# Mutating a minibinder against Lactococcus Spx

The target is the regulatory protein Spx from Lactococcus.

Target sequence: MSIHETERTVGEALIKVYYRKPCTASQKANSWFQNYGIEAKYVRIEKISETDLLEILSLSEGGFSEITKKSRTSSKKTLKALMGLNALTFKEALSFVTEHPECLITPIIIGKNKMLVGYNEVEMRKFIPRYLRD

Starting binder sequence: SEERRRELREVLRGLAADPNLRRAFGAFKRSRSAADPKAVRYYAEIFMIRHDVPAILHDDAMRYLAGVFRQ

Modelled complex:
């Protein structure tokens, strides 16, 4: 790295944030990245693809339950989607979730071999690039 | 339920027998950093697609696999 560079490197800094509006947690994640000068690609959750979901699931430890909203705090529309999901095969669920993104928690933050679901200020630190930690 | 528990056991037995998962898990034992848990999870997803595994069993299967890697 040049001693004059404070900018991201392409290979290290490709962070993707799946978000929605309005969403306080999504806003907090965006503000956090801006405050640290960390570039991220922001994608509306409604644009999520099956390929995106497979990537997310491959990084998850809890699978679908880790990335879907809790029924306790969900709207009627979201509850209907969550109920439908339980009746499907895994293959069908991938397609269903892309058609019903309201069941997904936001933000979902993806970096190189790491993921965070929802905003957690302590956990956000794992996305600090090496040049800022060293 | 007992029926769901039986279904989960069958899924886990199938996962444990899958050649790609066994190969990925074996590589993990040899190289701790190269086998990586993400490859095992990826092959588990492929297994679930190919065998029409109910989505509701996915969470428990993934938790089991995560637990195995944290030993």
């Amino acid at each position: 790295m040049s001693i004059h560079e404070t900018e991201r490197t392409v290979g290290e800094a490709l962070i993707k944030v799946y978000y929605r509006k309005p969403c306080t947690a999504s806003q907090k994640a965006n503000s956090w990245f801006q405050n640290y000068g960390i570039e991220a690609k922001y994608v509306r959750i409604e644009k999520i693809s099956e390929t995106d979901l497979l990537e997310i699931l491959s990084l998850s430890e809890g699978g679908f339950s880790e990335i879907t909203k809790k029924s306790r705090t969900s709207s009627k529309k979201t509850l209907k989607a969550l109920m439908g999901l339980n009746a499907l095969t895994f293959k069908e669920a991938l397609s269903f979730v892309t058609e019903h993104p309201e069941c997904l928690i936001t933000p979902i933050i993806i970096g190189k071999n790491k993921m965070l679901v929802g905003y957690n200020e302590v956990e956000m630190r794992k996305f600090i690039p090496r040049y800022l930690r060293d | 339920s007992e029926e769901r528990r039986r279904e989960l056991r069958e899924v886990l037995r199938g996962l444990a027998a899958d050649p790609n998962l066994r190969r990925a898990f074996g590589a993990f034992k040899r190289s701790r950093s190269a086998a990586d848990p993400k490859a095992v999870r990826y092959y588990a997803e492929i297994f679930m697609i190919r065998h029409d595994v109910p989505a509701i069993l996915h969470d428990d299967a993934m938790r089991y696999l995560a637990g195995v890697f944290r030993q």

All structures and changes in binding described here were computed, and none was checked by experiment.

## Trial 1: N to G at position 20, E to L at position 45

Binder N20, in helix 2, had no steady contact with the target. E45, in helix 3, lay against target L54, L57, S58 and F90 and hydrogen-bonded to the S58 backbone.

The pair came out ahead in the prediction and became the reference, the best design so far, on which the next trial was built. G20 made no contact, while L45 kept the same neighbors without the hydrogen bond. Binder H58 lost its contact with target F90, and binder D59 its backbone bonds to target F64 and S65. Leucine probably suited this oily patch better than a charged glutamate, although the two mutations were not separated.

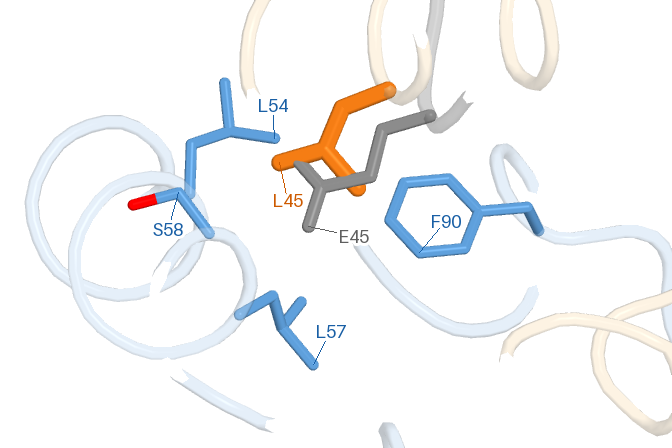
E to L at position 45 beside target L54, L57, S58 and F90, with the old side chain gray, the new one orange and target residues blue. The close-ups each come from a single predicted structure, whose polar contacts are dashed; the discussion ignores those that don't recur across predictions.

## Trial 2: K to T at position 38, M to V at position 48

Both sites were in binder helix 3, where K38 grazed target S58 and N113, and M48 rested on target F90.

The calculation strongly disfavored the pair, and the reference stood. The binder could not be placed reliably, so its new contacts were unknown. Both replacements were shorter and β-branched, which may have cost reach and helix stability.

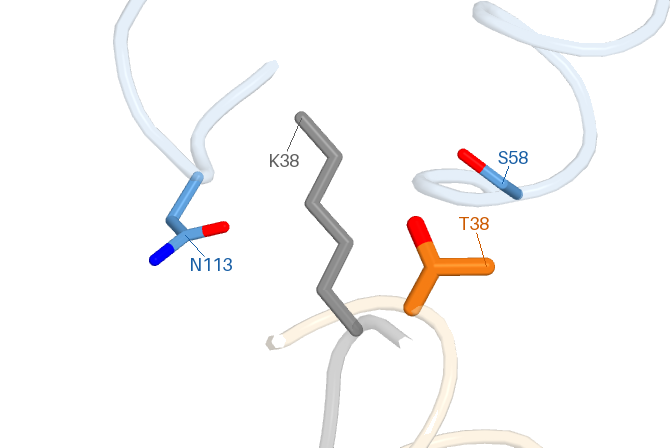
K to T at position 38, overlaid on the earlier pose near target S58 and N113.

## Trial 3: R to M at position 41, P to V at position 54

Binder R41 lay against target S58 and hydrogen-bonded to the backbone of S58 and S60. P54, in the loop before helix 4, brushed target L88, T89 and F90.

This variant fell far behind in the prediction and was dropped, with no dependable pose. Methionine cannot donate arginine's side-chain hydrogen bonds, and valine lacks proline's backbone restraint, so either could have been responsible.

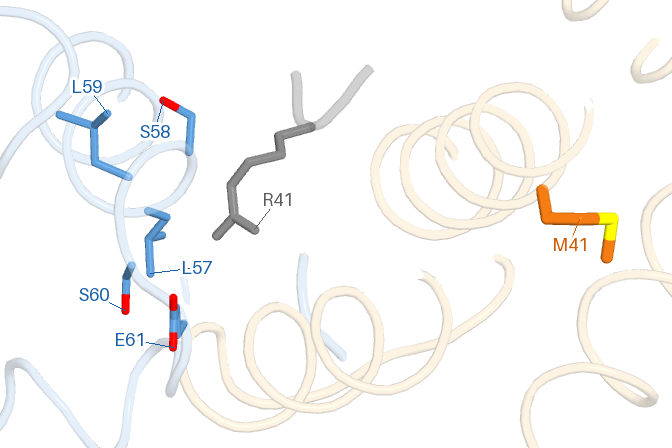
R to M at position 41, overlaid on the earlier pose beside target L57 through E61.

## Trial 4: L to R at position 45, I to Q at position 49

Binder L45 sat against target L54, L57, S58 and F90, and I49, a helical turn away, touched target F90 and K91.

The mutations were computed to be very unfavorable and were discarded. No clear binding arrangement emerged. Putting a charged and a polar side chain against the hydrophobic surface around target F90 was the likely problem.

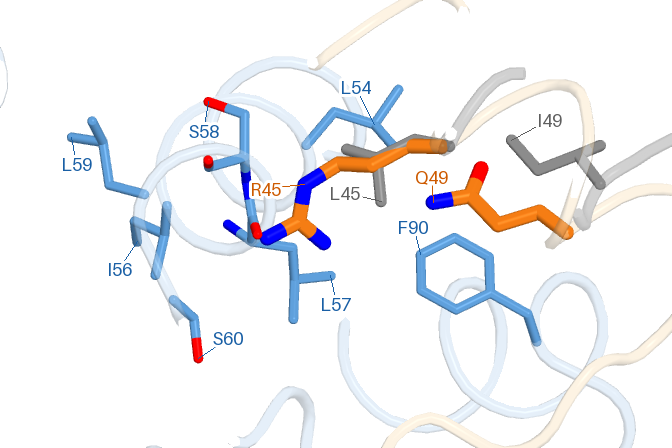
L to R at position 45 and I to Q at position 49, overlaid on the earlier pose near target L54, L57, S58 and F90.

## Trial 5: A to V at position 55

Binder A55, at the start of helix 4, shared a backbone hydrogen bond with target L88.

The prediction was essentially unchanged, so the reference kept alanine. V55 preserved the bond and reached target F64, N86 and F90. Binder K38, I56 and H58 also gained contacts, with target S58, N86 and G62 respectively. There was evidently room for valine, but added contacts alone did not yield a predicted benefit.

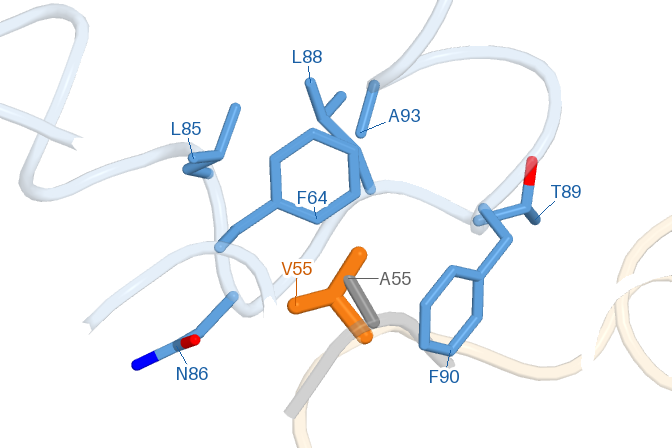
A to V at position 55 among target F64, N86, L88, F90 and their neighbors.

## Trial 6: M to F at position 48

Binder M48 had target F90 as its partner.

Phenylalanine was favored by the calculation and entered the reference. F48 also rested on target F90, plausibly offering a broader, more rigid surface to that aromatic ring. Elsewhere, binder R41 gained a salt bridge with target E61, while binder K38 and H58 settled against target S58 and F64 respectively.

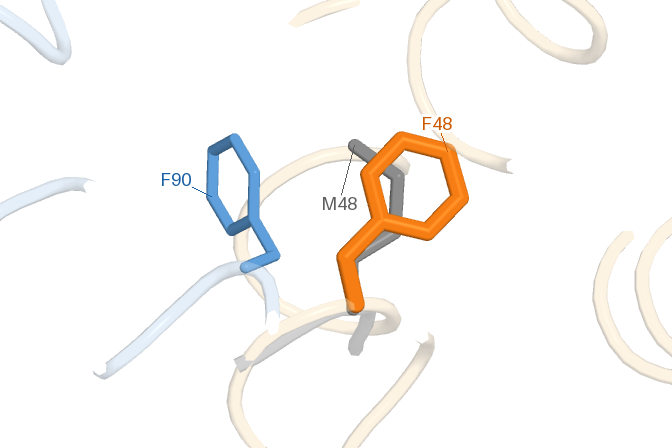
M to F at position 48 next to target F90.

## Trial 7: A to R at position 35, L to A at position 45

Binder A35, in helix 3, made no lasting target contact, whereas L45 covered target L54, L57, S58 and F90.

The pair came out far behind in the prediction and was not kept. Its position on the target was uncertain. Alanine probably left the hydrophobic patch underfilled, though the new arginine may also have contributed.

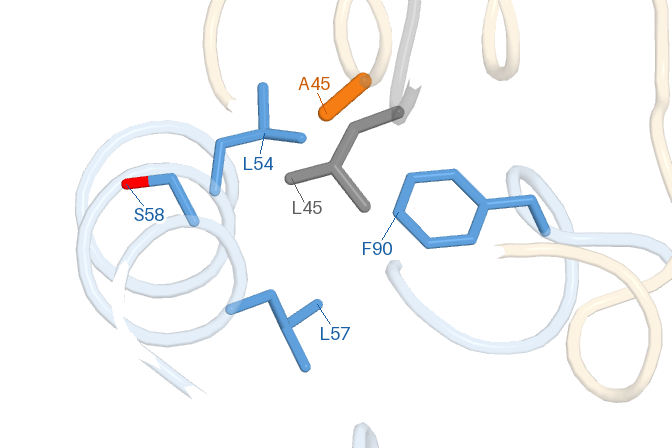
L to A at position 45, with target L54, L57, S58 and F90.

## Trial 8: L to M at position 45, R to E at position 50

Binder L45 occupied the patch formed by target L54, L57, S58 and F90. R50, also in helix 3, had no steady target partner.

The calculation heavily disfavored this combination, leaving the reference in place. No trustworthy pose was available to explain why. Methionine is a conservative substitute for leucine, but its flexibility or the charge reversal at position 50 might have mattered.

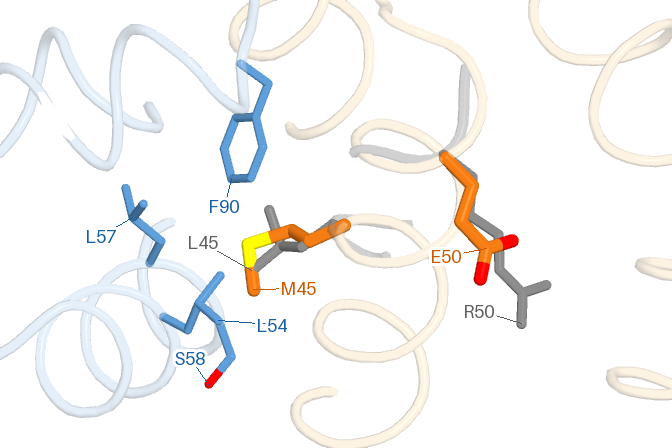
L to M at position 45 and R to E at position 50, overlaid on the earlier pose with target L54, L57, S58 and F90.

## Trial 9: A to G at position 55

Binder A55 held the target through its backbone hydrogen bond with L88.

Glycine was computed to be unfavorable and was rejected. G55 had no steady contact, and binder R63 lost its hydrogen bond to target S65. Glycine has the backbone groups needed to bond with L88, so the loss suggests that added flexibility loosened the start of helix 4.

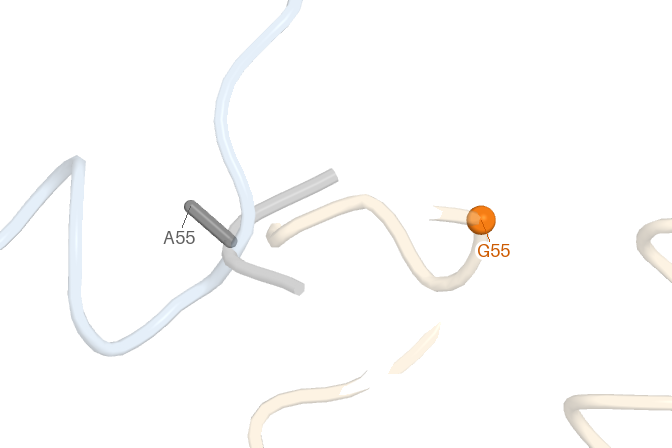
A to G at position 55, with the old binder overlaid on the new pose and no target residue near enough to draw.

## Trial 10: I to L at position 56, R to I at position 63

In binder helix 4, I56 lightly touched target N86, and R63 hydrogen-bonded to target S65.

These mutations were strongly disfavored by the calculation and were set aside. The modelled placement was unreliable. Isoleucine could not have replaced arginine's polar side chain, a possible cause that was not tested apart from the change at position 56.

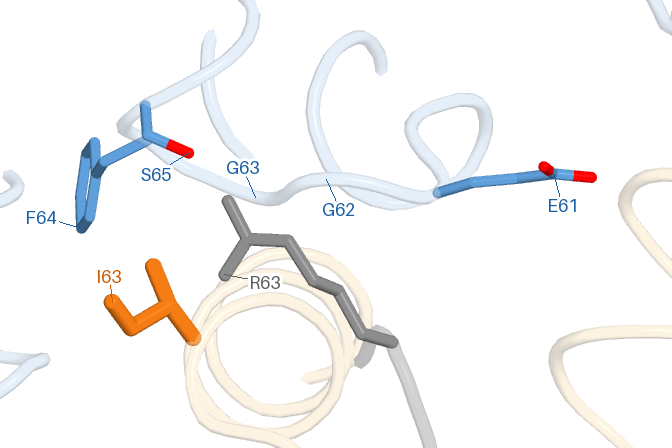
R to I at position 63, overlaid on the earlier pose beside target E61 through S65.

## Trial 11: F to S at position 48

Binder F48 leaned on target F90.

Serine was computed to be highly unfavorable, so phenylalanine stayed. The variant had no well-defined pose. This single mutation, read with the earlier results for methionine and phenylalanine, suggested that position 48 needed a large nonpolar side chain to cover target F90.

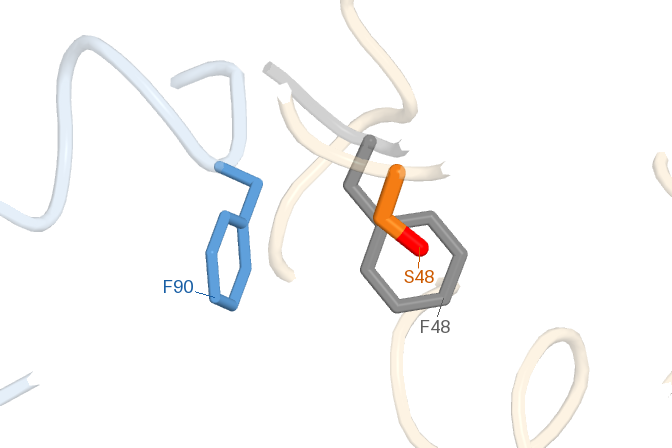
F to S at position 48, with target F90.

## Trial 12: A to P at position 34, D to Q at position 52

Binder A34, in helix 3, had no regular target contact, and the loop residue D52 just reached target T89.

The prediction put this variant far behind the reference, which was retained. No convincing complex resulted, and the sparse original contacts did not explain that. Proline may have distorted the helix, or glutamine may have altered the loop.

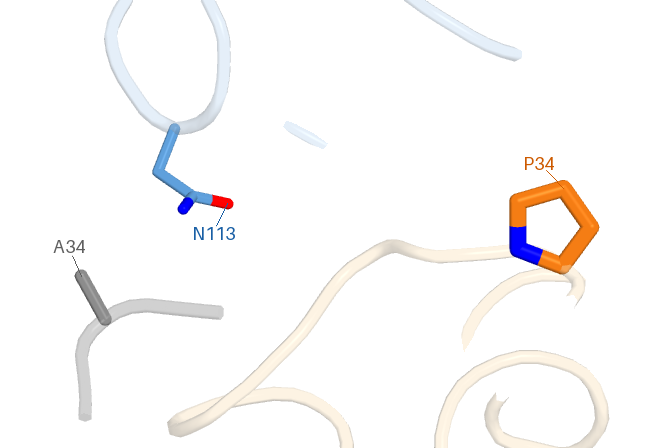
A to P at position 34, overlaid on the earlier pose near target N113.

## Trial 13: A to V at position 55, A to N at position 66

Binder A55 made its backbone bond to target L88, and A66, further along helix 4, touched target E61.

Together the mutations were computed to be favorable, and both joined the reference. V55 kept the bond and nestled against target F64, N86, L88 and A93. N66 stayed against target E61 and added a hydrogen bond to its backbone. Binder I56 gained contact with target N86, while R41 lost its salt bridge to target E61.

Valine alone had been neutral before F48 was introduced. The gain could therefore have come from N66, from valine fitting differently alongside F48, or from both.

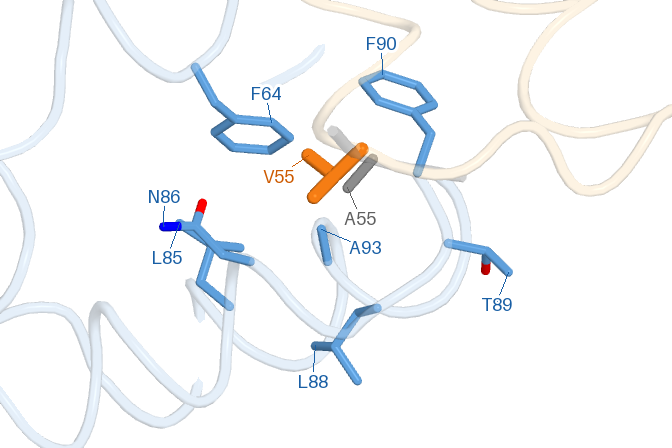
A to V at position 55 amid target F64, N86, L88, A93 and nearby residues.

## Trial 14: P to I at position 54, V to L at position 55

Binder P54 skimmed target L88, T89 and F90. V55 contacted target F64, N86, L88 and A93, with a backbone bond to L88.

The calculation disfavored the pair by a wide margin, and neither was kept. The binder's placement was unresolved. Leucine may have been too large, but the loss of proline could also account for the result.

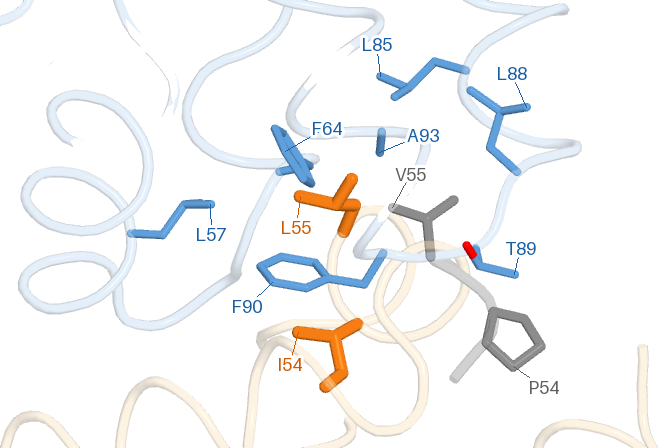
P to I at position 54 and V to L at position 55, overlaid on the earlier pose near target F64, L88, T89, F90 and A93.

## Trial 15: P to T at position 54

Binder P54 had only glancing contact with target L88, T89 and F90.

Threonine came out far behind in the prediction, and proline remained. T54 made the same light contacts, but neighboring V55 lost its packing against target L88 and A93. Proline thus probably served to shape the loop and position the next residue, which would also fit the two earlier paired trials that removed it.

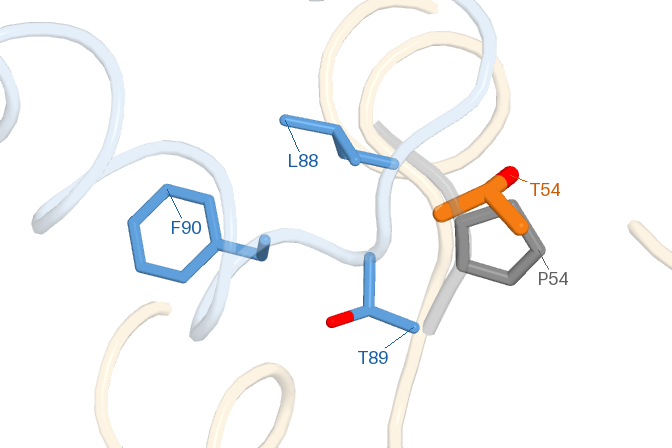
P to T at position 54 beside target L88, T89 and F90.

## Trial 16: V to T at position 40

Binder V40, in helix 3, made no persistent contact with the target.

The calculation showed no clear preference, and valine was retained. T40 likewise stayed clear of the target, although binder Y42 gained a contact with target L54. A similarly shaped side chain was apparently tolerated at this noncontacting site.

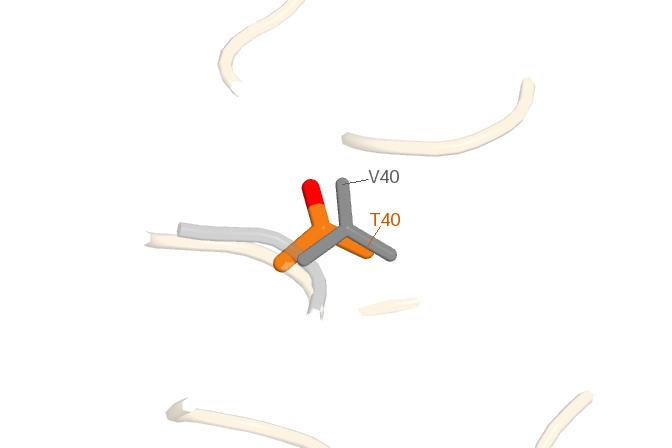
V to T at position 40, with no target residue close enough to appear.

## Trial 17: A to L at position 35, H to W at position 58

Binder A35 now grazed target N113. H58, in helix 4, lay against target G63, F64 and F90 and hydrogen-bonded to the F64 backbone.

The pair was computed to be unfavorable and was not adopted. L35 had no steady contact, and W58 kept only target F90. Binder V55 shifted from target L88 and A93 toward F90, and binder I49 lost F90, though I56 gained a backbone bond with target N86. The bulky tryptophan may have displaced its neighbors, but it was not tested alone.

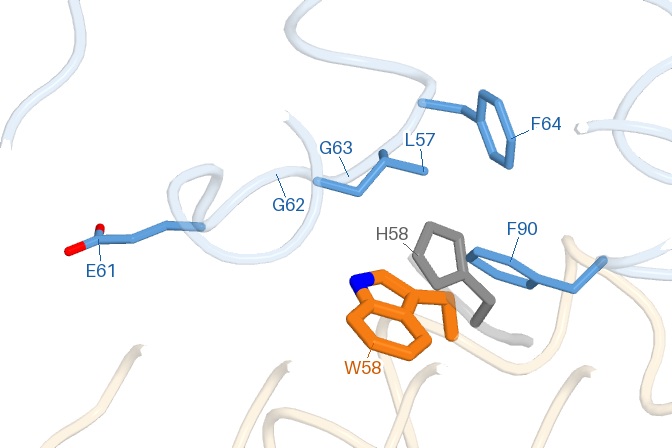
H to W at position 58 near target G63, F64, F90 and surrounding residues.

## Trial 18: P to A at position 37, N to A at position 66

Binder P37, in helix 3, had no steady target contact. N66 touched target E61 and hydrogen-bonded to its backbone.

This pair was strongly favored by the calculation and became the reference. A37 made no contact, and A66 stayed against target E61 without the hydrogen bond. Binder R63 gained a backbone-to-backbone bond with E61. The contacts hardly explained so large a change. Alanine favors helices more than proline or asparagine does, so either mutation may have steadied the fold.

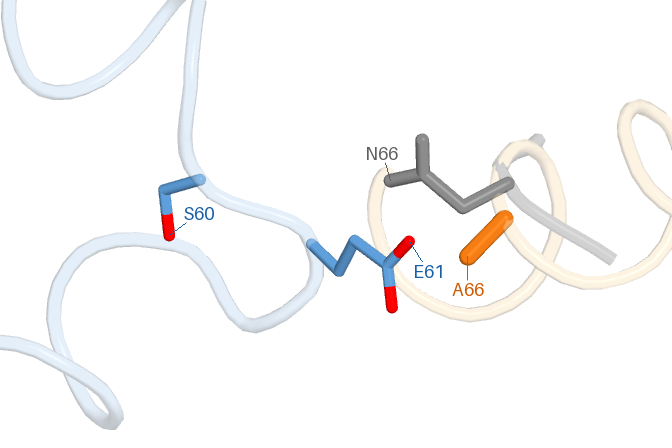
N to A at position 66 beside target S60 and E61.

## The final design

The design from trial 18 was the best overall and came out far ahead of the start in the prediction, with a confidently modelled interface. It carried N to G at position 20, P to A at position 37, E to L at position 45, M to F at position 48 and A to V at position 55. Position 66 had returned to alanine.

Final binder sequence: SEERRRELREVLRGLAADPGLRRAFGAFKRSRSAADAKAVRYYALIFFIRHDVPVILHDDAMRYLAGVFRQ

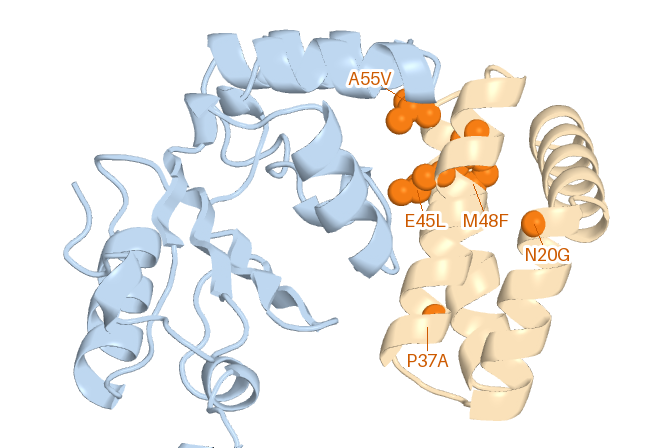
The final complex, with the target pale blue, the binder pale orange and side chains that differ from the start as orange spheres.

## What Spx wants from a binder

The predictions favored nonpolar cover around target F90. Binder L45 filled the patch beside target L54 and L57, F48 met F90, and I49 extended toward target K91 and L94. The evidence was clearest for a large hydrophobic residue at position 48, since leucine at 45 was only ever exchanged alongside another mutation.

They also favored a well-shaped loop leading into helix 4, with proline at binder position 54 and alanine or valine at 55. In the final model, the backbones of binder V53 and V55 bonded to target F90 and L88 respectively.

Polar residues lined the edge of that model. Binder R41 bonded to target S58, D59 to target F64 and S65, and R63 to target E61 and S65, while R70 formed a salt bridge with target E61. Binder H58 fitted against target G63, F64 and F90, and alanine sufficed at binder positions 37 and 66.

The calculations argued against serine at 48, glycine at 55 and replacing P54. Less directly, paired trials warned against shrinking position 45, adding polar side chains at 45 and 49, enlarging 58, or removing the arginines at 41 and 63. Extra contacts did not reliably improve predicted binding, whereas residues that barely met the target could matter greatly, probably by holding the binder in shape.